# Design review of an antibody Fv against an HPt domain-containing protein

Target, an HPt domain-containing protein: MKNFKTLQSLTKNNANSDAANIDLKPLYDDCMGDCDMLEELIGLYKKNILEFVGQTKINLENQDCKGLKFSIHKLKCSLLLLKTQDLFNIVEKMHVICVAEEDTGQLQNLFKCFLDSYPSIERAIDKQFLNLLNKE

Starting Fv, numbered sequentially along each chain: VH: QVQLQQSGPELEKPGASVKISCKASGYTFTDDSVNWVKQSHGKSLEWIGLIFPFFGITSYNQKFRGKATLTVDKSSSTAYMDLLSLTSEDSAVYFCARLRFGESLFDYWGSGTPVTVSS VL: DIELTQSPAIMSASPGEKVTMTCSASSSVNFLHWYQQKSGTSPKRWIYDASILLSGVPGRFSGSGSGNSYSLTISSVEAEDDATYYCQQKYKAPATFGSGTKVEIK

Modelled complex:
């Protein structure tokens, strides 16, 4: 397994690392070189993020921890698919708070972190996918 | 321990269809893709296609479009391949194999399902 | 499709001999893998990305190559190396395997 991040990690600063660390090549390899399948998986990732965001706004407004646990569970596979580790870590913290039935104010802060982090990740994904299309 | 248990040998006539099963155990079935590979007797391996069980999304080698259909039953952790309109050229051993996300090579294989097509 | 041509198709060797087999791609690939298959069994992952031996692969095996020309070498064959070796590319769909090299140990 090749480590494509070794040089980049030497130059890293305090910014969100998911966007800087997005690498579609492992998923492309998992798709056996099928760009149409890769595009479909990326589409599902984005769709699942949007569904999570919409449901979480409602669940936090209604203080519905059961609904939130369900939305988090549905999202986890998508986050692992693209190895968006910072988003996964945020969602895991939200899950722990939900299971413990703790203060929902912390959930709002974590959700804001999620919302702030996602747009740059989406742009990084789109850029790498366009680069793969130009090679095809 | 990871296991992929395939259904037993099939003997069929030309024009028939067959459904091969691949039951997974020892891992979370929805985490990894299931790939299918054909090996004709005395010939090389041919990749047929893959399925991601969580999403139900498939990719096929164009050679096998219309010949093979890949499905899963998540509740039984079982992958299926249907072979349609069998001819003598479909006589082969068919393997299922797991590809762990990010690992490039198939790490666990089923033992293979022989399919023989004769009139 | 990227065609992988392996040579020779069949070879015989005595224990202790050095053997080398080749895998030639019809166009350049960024990475190429090898599988070992013993008679009557399923293939086993063997060499990752031209030259990296997977866990449990004996050190007498080595791989090299890049682009469209790759090789697998066994420095001193043993009876357990009696198998067919297949190269595989997944760089460009569809994924393809080589024609195979059968190594027979006398």
């Amino acid at each position: 397994m090749k480590n494509f991040k070794t040089l980049q990690s030497l130059t890293k600063n305090n910014a969100n690392s998911d966007a800087a660390n997005i690498d579609l090549k492992p998923l492309y390899d998992d798709c056996m070189g099928d760009c149409d399948m890769l595009e479909e998986l990326i589409g599902l990732y984005k769709k699942n993020i949007l569904e999570f965001v919409g449901q979480t706004k409602i669940n936090l407004e209604n203080q519905d921890c059961k609904g939130l646990k369900f939305s988090i569970h549905k999202l986890k596979c998508s986050l692992l698919l693209l190895k968006t580790q910072d988003l996964f870590n945020i969602v895991e913290k939200m899950h722990v708070i939900c299971v413990a039935e703790e203060d929902t104010g912390q959930l709002q802060n974590l959700f804001k972190c999620f919302l702030d982090s996602y747009p740059s990740i989406e742009r990084a994904i789109d850029k790498q996918f366009l680069n793969l299309l130009n090679k095809e | 321990q990871v296991q992929l248990q395939q259904s037993g040998p099939e003997l069929e006539k030309p024009g028939a269809s067959v459904k091969i099963s691949c039951k997974a155990s020892g891992y979370t079935f929805t985490d990894d893709s299931v790939n299918w590979v054909k090996q004709s007797h005395g010939k090389s391996l041919e990749w047929i296609g893959l399925i991601f069980p969580f999403f139900g999304i498939t990719s096929y080698n164009q050679k096998f479009r219309g010949k093979a259909t890949l499905t899963v039953d998540k509740s039984s952790s079982t992958a299926y391949m249907d072979l349609l309109s069998l001819t003598s050229e479909d006589s082969a051993v068919y393997f299922c194999a797991r590809l762990r996300f990010g690992e490039s090579l198939f790490d666990y294989w089923g033992s293979g399902t022989p399919v023989t097509v004769s009139s | 499709d990227i065609e992988l041509t392996q040579s020779p198709a069949i070879m015989s060797a005595s224990p202790g001999e050095k053997v080398t087999m080749t895998c030639s791609a019809s166009s350049s690939v960024n990475f190429l893998h090898w599988y070992q298959q013993k008679s009557g069994t399923s293939p086993k992952r063997w060499i990752y990305d031209a030259s990296i031996l997977l866990s449990g692969v004996p050190g007498r095996f080595s791989g090299s190559g890049s682009g469209n020309s790759y090789s697998l070498t066994i420095s001193s064959v043993e009876a357990e190396d009696d198998a067919t070796y297949y190269c595989q590319q997944k760089y460009k769909a569809p994924a393809t395997f080589g024609s195979g090299t059968k190594v027979e140990i006398k």

All structures and binding changes reported here were predicted by computation, not observed in experiments.

## Heavy-chain p.Phe55Val with light-chain p.Tyr91Phe and p.Ala93Pro

This form of the Fv was predicted to grip the target about as tightly as the starting design, which remained the baseline. Heavy-chain Phe55 had covered target Leu41, Leu44 and Leu81, whereas valine reached only Leu44. Light-chain position 91 lost its backbone hydrogen bond to target Tyr28, while Pro93 settled against target Asp29 and Met32. The pose also shifted, obscuring the effect of each replacement.

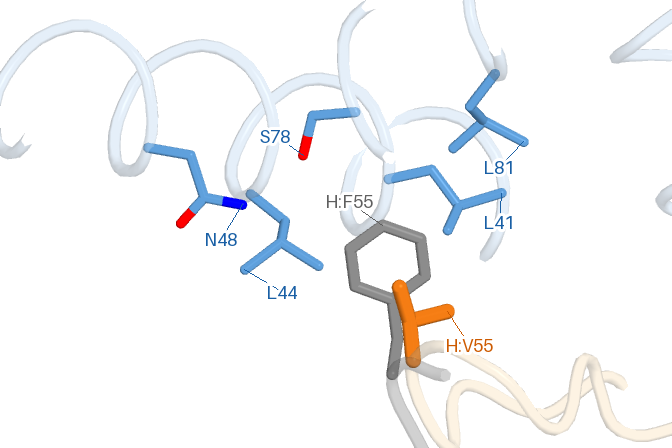
Heavy-chain p.Phe55Val near target Leu41, Leu44 and Leu81, with the old side chain gray, the new one orange and target residues blue. Here and below, any dashes link polar atoms that lie close in one sampled model; the discussion ignores those that don't recur across predictions.

## Light-chain p.Asn30Asp

The predicted effect on binding was neutral, and the replacement was not kept. The asparagine had made no stable target contact, and the aspartate only grazed target Lys25, apparently too little for their opposite charges to matter.

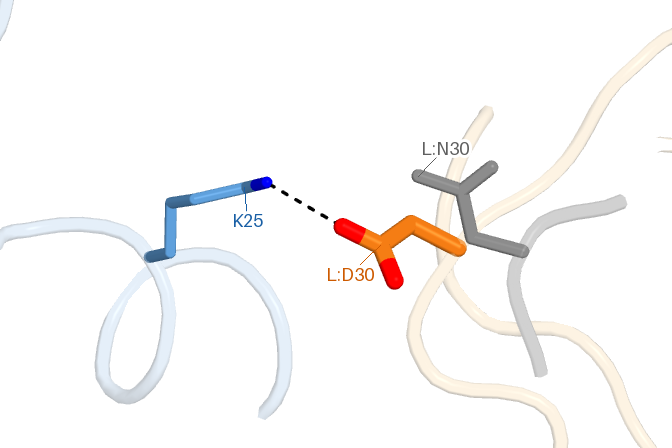
Light-chain p.Asn30Asp beside target Lys25.

## Heavy-chain p.Phe54Met and p.Phe101Leu with light-chain p.Lys90Val

This variant behaved in the model as an improved binder and became the baseline. Heavy-chain Met54 kept the contact with target Cys77, while Leu101 lay against target Asp30 instead of Leu27, Leu81 and Lys83. Light-chain Val90 gave up the lysine's salt bridge to target Asp29 but stayed on Met32.

New hydrogen bonds joined heavy-chain Ser104 to target Asp30, and the backbone of light-chain Ala93 to that of target Met32. A nonpolar neighbour may have suited that methionine better than a charged one, although no replacement was tested alone.

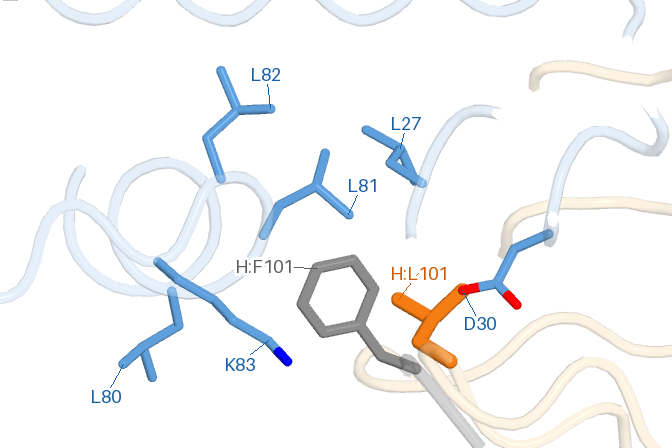
Heavy-chain p.Phe101Leu among target Leu27, Asp30, Leu81 and Lys83.

## Heavy-chain p.Ile57Arg with light-chain p.Tyr91His and p.Ala95Met

For this variant, predicted binding showed a large loss relative to the baseline. Heavy-chain Ile57 had rested on target Met37, Glu40, Leu41 and Leu44. Light-chain Ala95 had sat against target Met32, which light-chain Tyr91 only brushed. No reliable bound arrangement emerged, so the new contacts were unknown. Charge on a mostly nonpolar patch and crowding at target Met32 were both plausible causes.

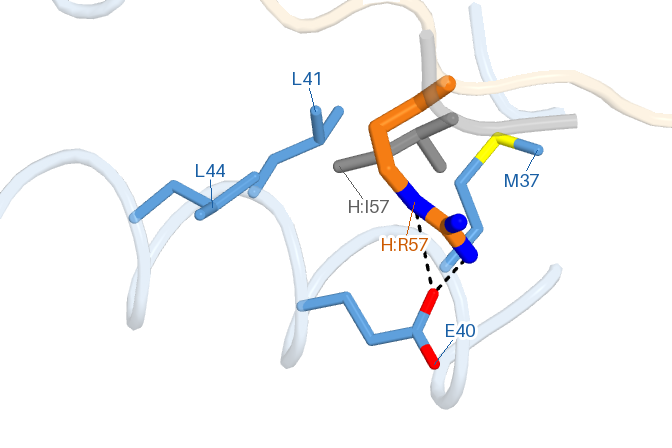
Heavy-chain p.Ile57Arg with target Met37, Glu40, Leu41 and Leu44.

## Heavy-chain p.Leu50Met and p.Phe55Ile with light-chain p.Ala93Val

These replacements pushed predicted binding essentially nowhere, and the baseline stood. Heavy-chain Met50 reached target Cys31 and Met32 as well as Met37, and light-chain Val93 added target Asp34 while keeping its backbone hydrogen bond. In return, heavy-chain Ile55, Phe52 and Ile57 lacked the earlier contacts with target Leu81, Leu41 and Leu44, respectively. The gains and losses may have cancelled.

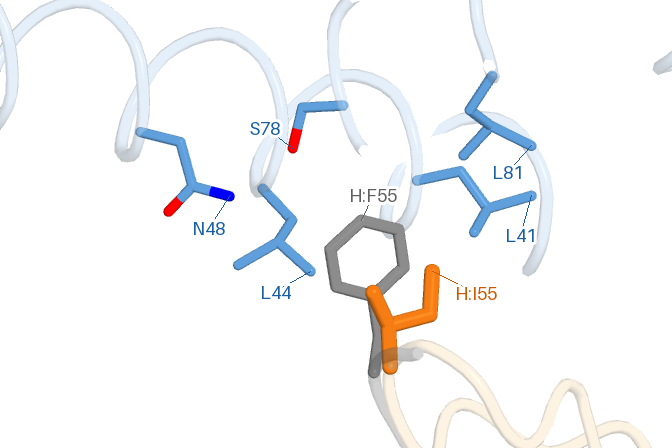
Heavy-chain p.Phe55Ile near target Leu41, Leu44 and Leu81.

## Heavy-chain p.Phe52Leu, p.Gly102Leu and p.Phe106Trp

The computed result was much weaker binding, so none was kept. Heavy-chain Phe52 had spanned target Leu27, Cys31, Met37 and Leu41, but leucine reached only the last two. Heavy-chain Trp106 lost the contact with target Met32. Heavy-chain Leu102 retained the backbone hydrogen bond to target Asp30 and added Pro26 and Lys83. The lost aromatic packing may have outweighed those additions.

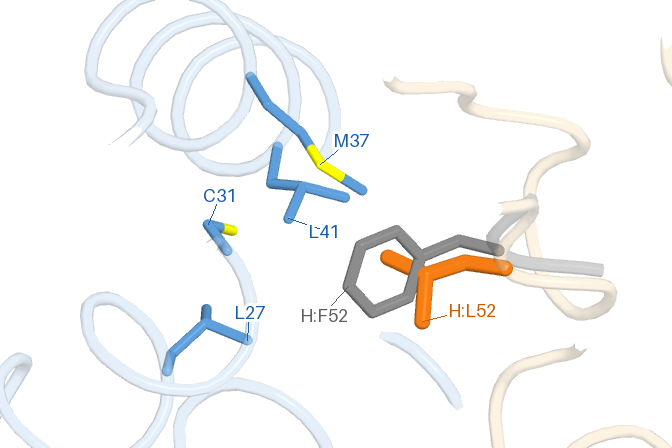
Heavy-chain p.Phe52Leu with target Leu27, Cys31, Met37 and Leu41.

## Heavy-chain p.Ile57Glu with light-chain p.Lys92Tyr and p.Ala93Leu

This form was predicted to grip the target far less tightly than the baseline, and it could not be placed with confidence. Previously, light-chain Lys92 had skimmed target Tyr28 and Met32, and light-chain Ala93 had bonded to that methionine's backbone. Glutamate at heavy-chain position 57 would have faced nonpolar residues and the like charge of target Glu40, a likely but unproven liability.

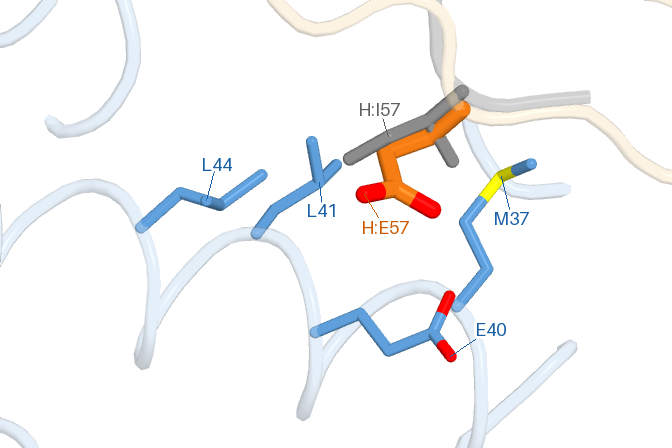
Heavy-chain p.Ile57Glu with target Met37, Glu40, Leu41 and Leu44.

## Heavy-chain p.Ser104Tyr

The effect on modelled binding was negative, and serine stayed. It had made hydrogen bonds to target Asp30 and the backbone of Asp29. Tyrosine merely leaned against both residues, and heavy-chain Leu99 lost touch with target Asp30. This acidic stretch appeared to prefer a short hydrogen-bonding side chain to a bulky ring.

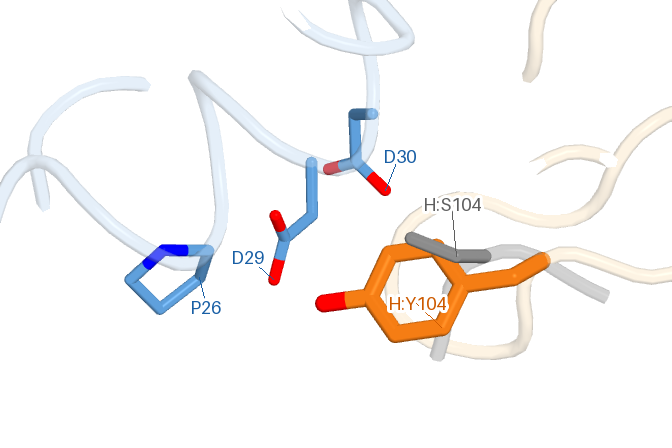
Heavy-chain p.Ser104Tyr beside target Pro26, Asp29 and Asp30.

## Heavy-chain p.Phe55Leu and p.Ile57Val with light-chain p.Phe31Pro

In the prediction, this variant behaved as a binder roughly equivalent to the baseline, and it was not adopted. Heavy-chain Leu55 held target Leu41 and Leu44 but not Leu81. Heavy-chain Val57 held target Met37, Glu40 and Leu41 but not Leu44. Light-chain position 31 had no persistent contact before or after. Modest trimming of these nonpolar side chains seemed tolerable.

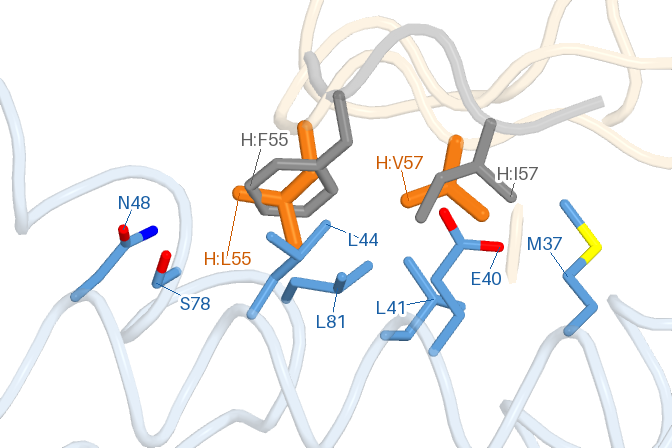
Heavy-chain p.Phe55Leu and p.Ile57Val near target Met37, Glu40, Leu41, Leu44 and Leu81.

## Light-chain p.Asn30Asp, p.Phe31Val and p.Tyr91Asn

Predicted binding showed a gain over the baseline, and all three replacements were carried forward. Where light-chain Tyr91 had only grazed target Met32 and Gly33, asparagine nestled against target Tyr28 and Asp29 and hydrogen-bonded to both. Light-chain positions 30 and 31 also came into reach: Asp30 formed a salt bridge with target Lys25, despite lying near target Asp29, and Val31 lightly touched both.

Heavy-chain Leu50 regained target Cys31 and Met32, while the two hydrogen bonds acquired with the previous baseline disappeared. Because p.Asn30Asp alone had been neutral in the starting design, any benefit from it probably depended on its surroundings.

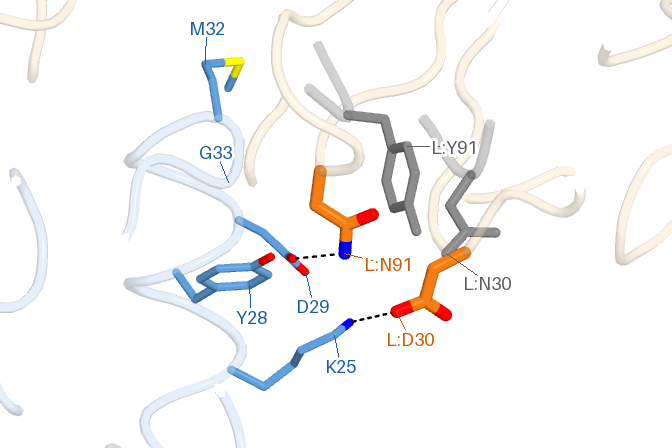
Light-chain p.Tyr91Asn and p.Asn30Asp with target Lys25, Tyr28 and Asp29.

## Heavy-chain p.Ser59Arg and p.Phe106Tyr with light-chain p.Asn91Leu

Together, these replacements pushed predicted binding downward and were dropped. Heavy-chain Arg59 exchanged serine's hydrogen bond to target Asp34 for salt bridges with Asp34 and Glu40. However, heavy-chain Tyr106 lost target Met32, and light-chain Leu91 touched target Met1 and Asp29 without asparagine's hydrogen bonds. The new charge pairs apparently did not compensate.

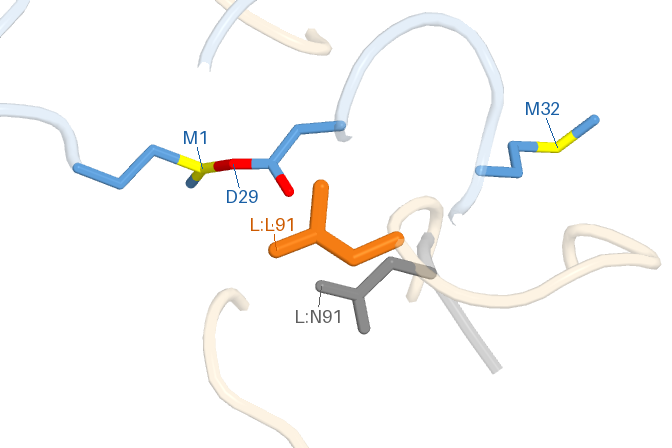
Light-chain p.Asn91Leu near target Met1, Asp29 and Met32, with the old binder laid onto the new pose.

## Light-chain p.Ala95Glu

Much weaker binding was computed for this replacement, and alanine was retained. Both side chains contacted target Met32, but in the variant light-chain Val90 lost target Asp29 and heavy-chain Leu99 gained target Met32. These small changes did not explain so large a loss. The cost may have come from fitting a larger, charged group beside the methionine.

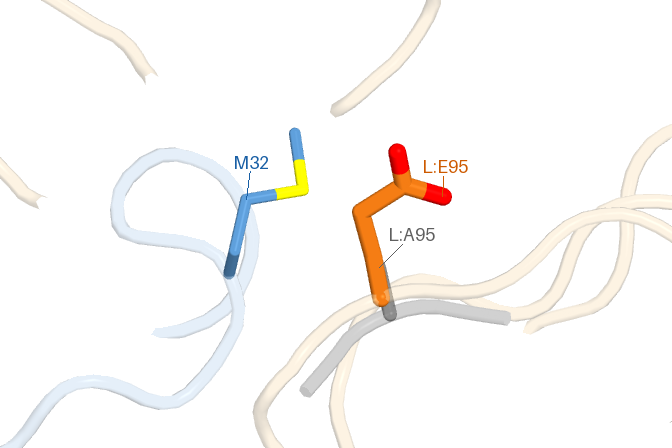
Light-chain p.Ala95Glu beside target Met32.

## Heavy-chain p.Ser59Phe and p.Leu99Trp with light-chain p.Val90Tyr

This form was modelled as gripping the target far less tightly than the baseline. Heavy-chain Phe59 lay on target Met37, Glu40 and Leu41 but forfeited the hydrogen bond to Asp34. Heavy-chain Phe55 and Ile57 lost target Leu41 and Met37, respectively, suggesting that the new ring displaced them. Heavy-chain Trp99 added a hydrogen bond to target Asp30 and contact with Met32, and light-chain Tyr90 kept valine's partners. Three added aromatic side chains may have overfilled the interface.

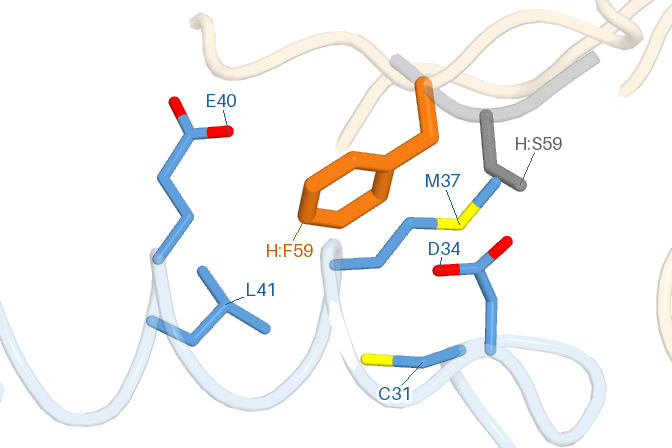
Heavy-chain p.Ser59Phe among target Asp34, Met37, Glu40 and Leu41.

## Light-chain p.Ala95Val

The predicted effect on binding was strongly negative, leaving the baseline unchanged. Valine still touched target Met32, but light-chain Val90 lost target Asp29 and heavy-chain Leu101 lost target Leu81. Since nonpolar valine and charged glutamate both fared badly here, limited space was the simplest shared explanation.

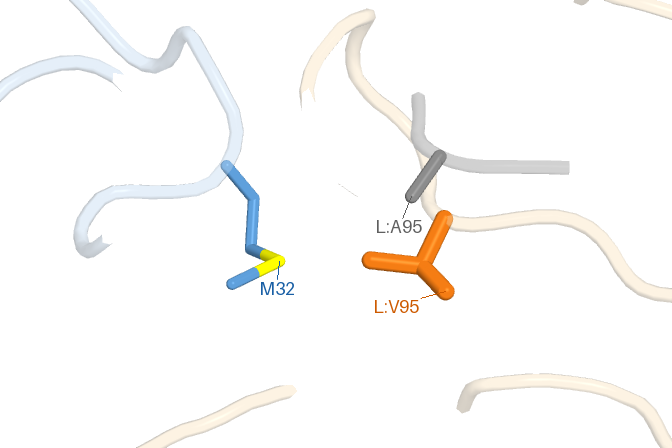
Light-chain p.Ala95Val beside target Met32.

## Light-chain p.Val31His

This variant behaved in the model as a compromised binder and was set aside. Histidine hydrogen-bonded to target Asp29, which valine had scarcely reached. Across the interface, though, heavy-chain Ile57 lost target Leu44 and heavy-chain Leu101 lost target Leu81. The local bond may have come at the expense of nonpolar packing elsewhere.

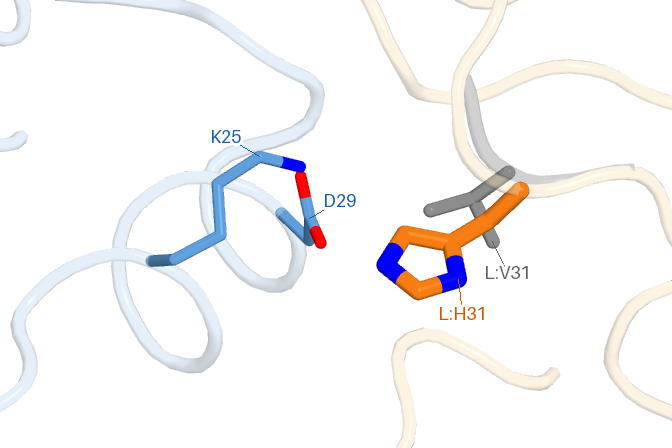
Light-chain p.Val31His with target Lys25 and Asp29.

## Heavy-chain p.Phe55Asn

The binding prediction was a gain over the baseline, and the replacement was adopted. Of target Leu41, Leu44 and Leu81, asparagine kept only Leu44, while heavy-chain Met54 took over Leu81. That rearrangement may have helped, but the contacts did not fully explain the gain. Valine, isoleucine and leucine at this position had each been part of neutral combinations, consistent with the ring being dispensable.

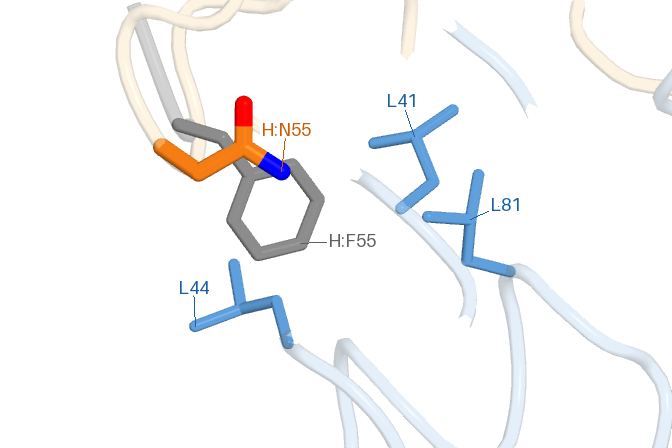
Heavy-chain p.Phe55Asn near target Leu41, Leu44 and Leu81.

## Heavy-chain p.Ile57Trp, p.Leu99Met and p.Ser104Tyr

These replacements pushed predicted binding sharply downward and were discarded. No trustworthy complex was obtained. In the baseline, heavy-chain Ile57 had fitted against target Met37, Glu40 and Leu41, while heavy-chain Leu99 and Ser104 had engaged target Asp30. The p.Ser104Tyr replacement had already been unfavorable alone, and tryptophan's bulk may have compounded it.

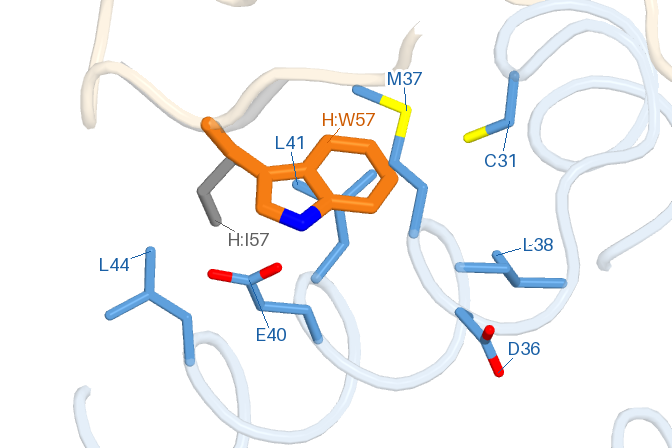
Heavy-chain p.Ile57Trp near target Met37, Glu40, Leu41 and Leu44, with the variant laid onto the earlier design's pose.

## The final design and the target's preferences

Best design overall: VH: QVQLQQSGPELEKPGASVKISCKASGYTFTDDSVNWVKQSHGKSLEWIGLIFPMNGITSYNQKFRGKATLTVDKSSSTAYMDLLSLTSEDSAVYFCARLRLGESLFDYWGSGTPVTVSS VL: DIELTQSPAIMSASPGEKVTMTCSASSSVDVLHWYQQKSGTSPKRWIYDASILLSGVPGRFSGSGSGNSYSLTISSVEAEDDATYYCQQVNKAPATFGSGTKVEIK

It carried heavy-chain p.Phe54Met, p.Phe55Asn and p.Phe101Leu with light-chain p.Asn30Asp, p.Phe31Val, p.Lys90Val and p.Tyr91Asn. It was predicted to bind far better than the starting Fv, with a confidently modelled interface.

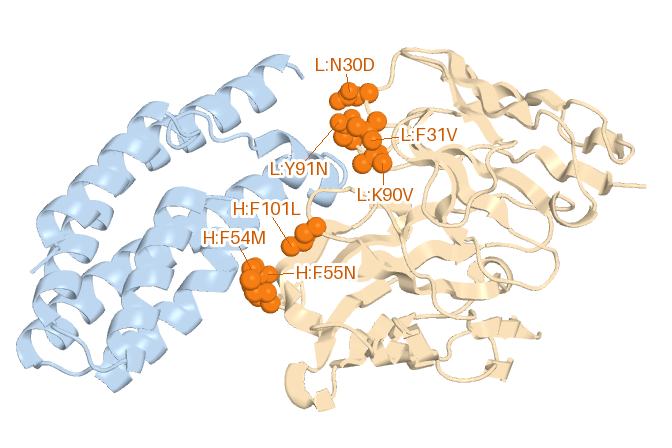
The final complex, with the target pale blue, the binder pale orange and side chains that differ from the start as orange spheres.

The predictions favored a close, nonpolar enclosure for target Met32, formed by heavy-chain Trp47, Leu50 and Phe106 with light-chain Val90 and Ala95. Keeping that alanine small was the clearest lesson. Target Met37 and Leu41 were covered by heavy-chain Phe52 and Ile57, and a branched aliphatic residue seemed to suit position 57. Nearby, heavy-chain Met54 and Leu101 covered target Leu81, and asparagine was preferred to phenylalanine at heavy-chain position 55.

Along the target's polar stretch, the predictions favored compact partners: light-chain Asp30 for target Lys25, light-chain Asn91 for target Tyr28 and Asp29, heavy-chain Gly102 and Ser104 for target Asp30, and heavy-chain Ser59 for target Asp34. Most of this support came from combined replacements.

Single replacements argued against glutamate or valine at light-chain position 95, histidine at light-chain position 31 and tyrosine at heavy-chain position 104. Less directly, the predictions discouraged charge or bulk at heavy-chain position 57, and larger residues at heavy-chain positions 59, 99 and 106. An added hydrogen bond or salt bridge did not by itself ensure better predicted binding when existing packing was lost.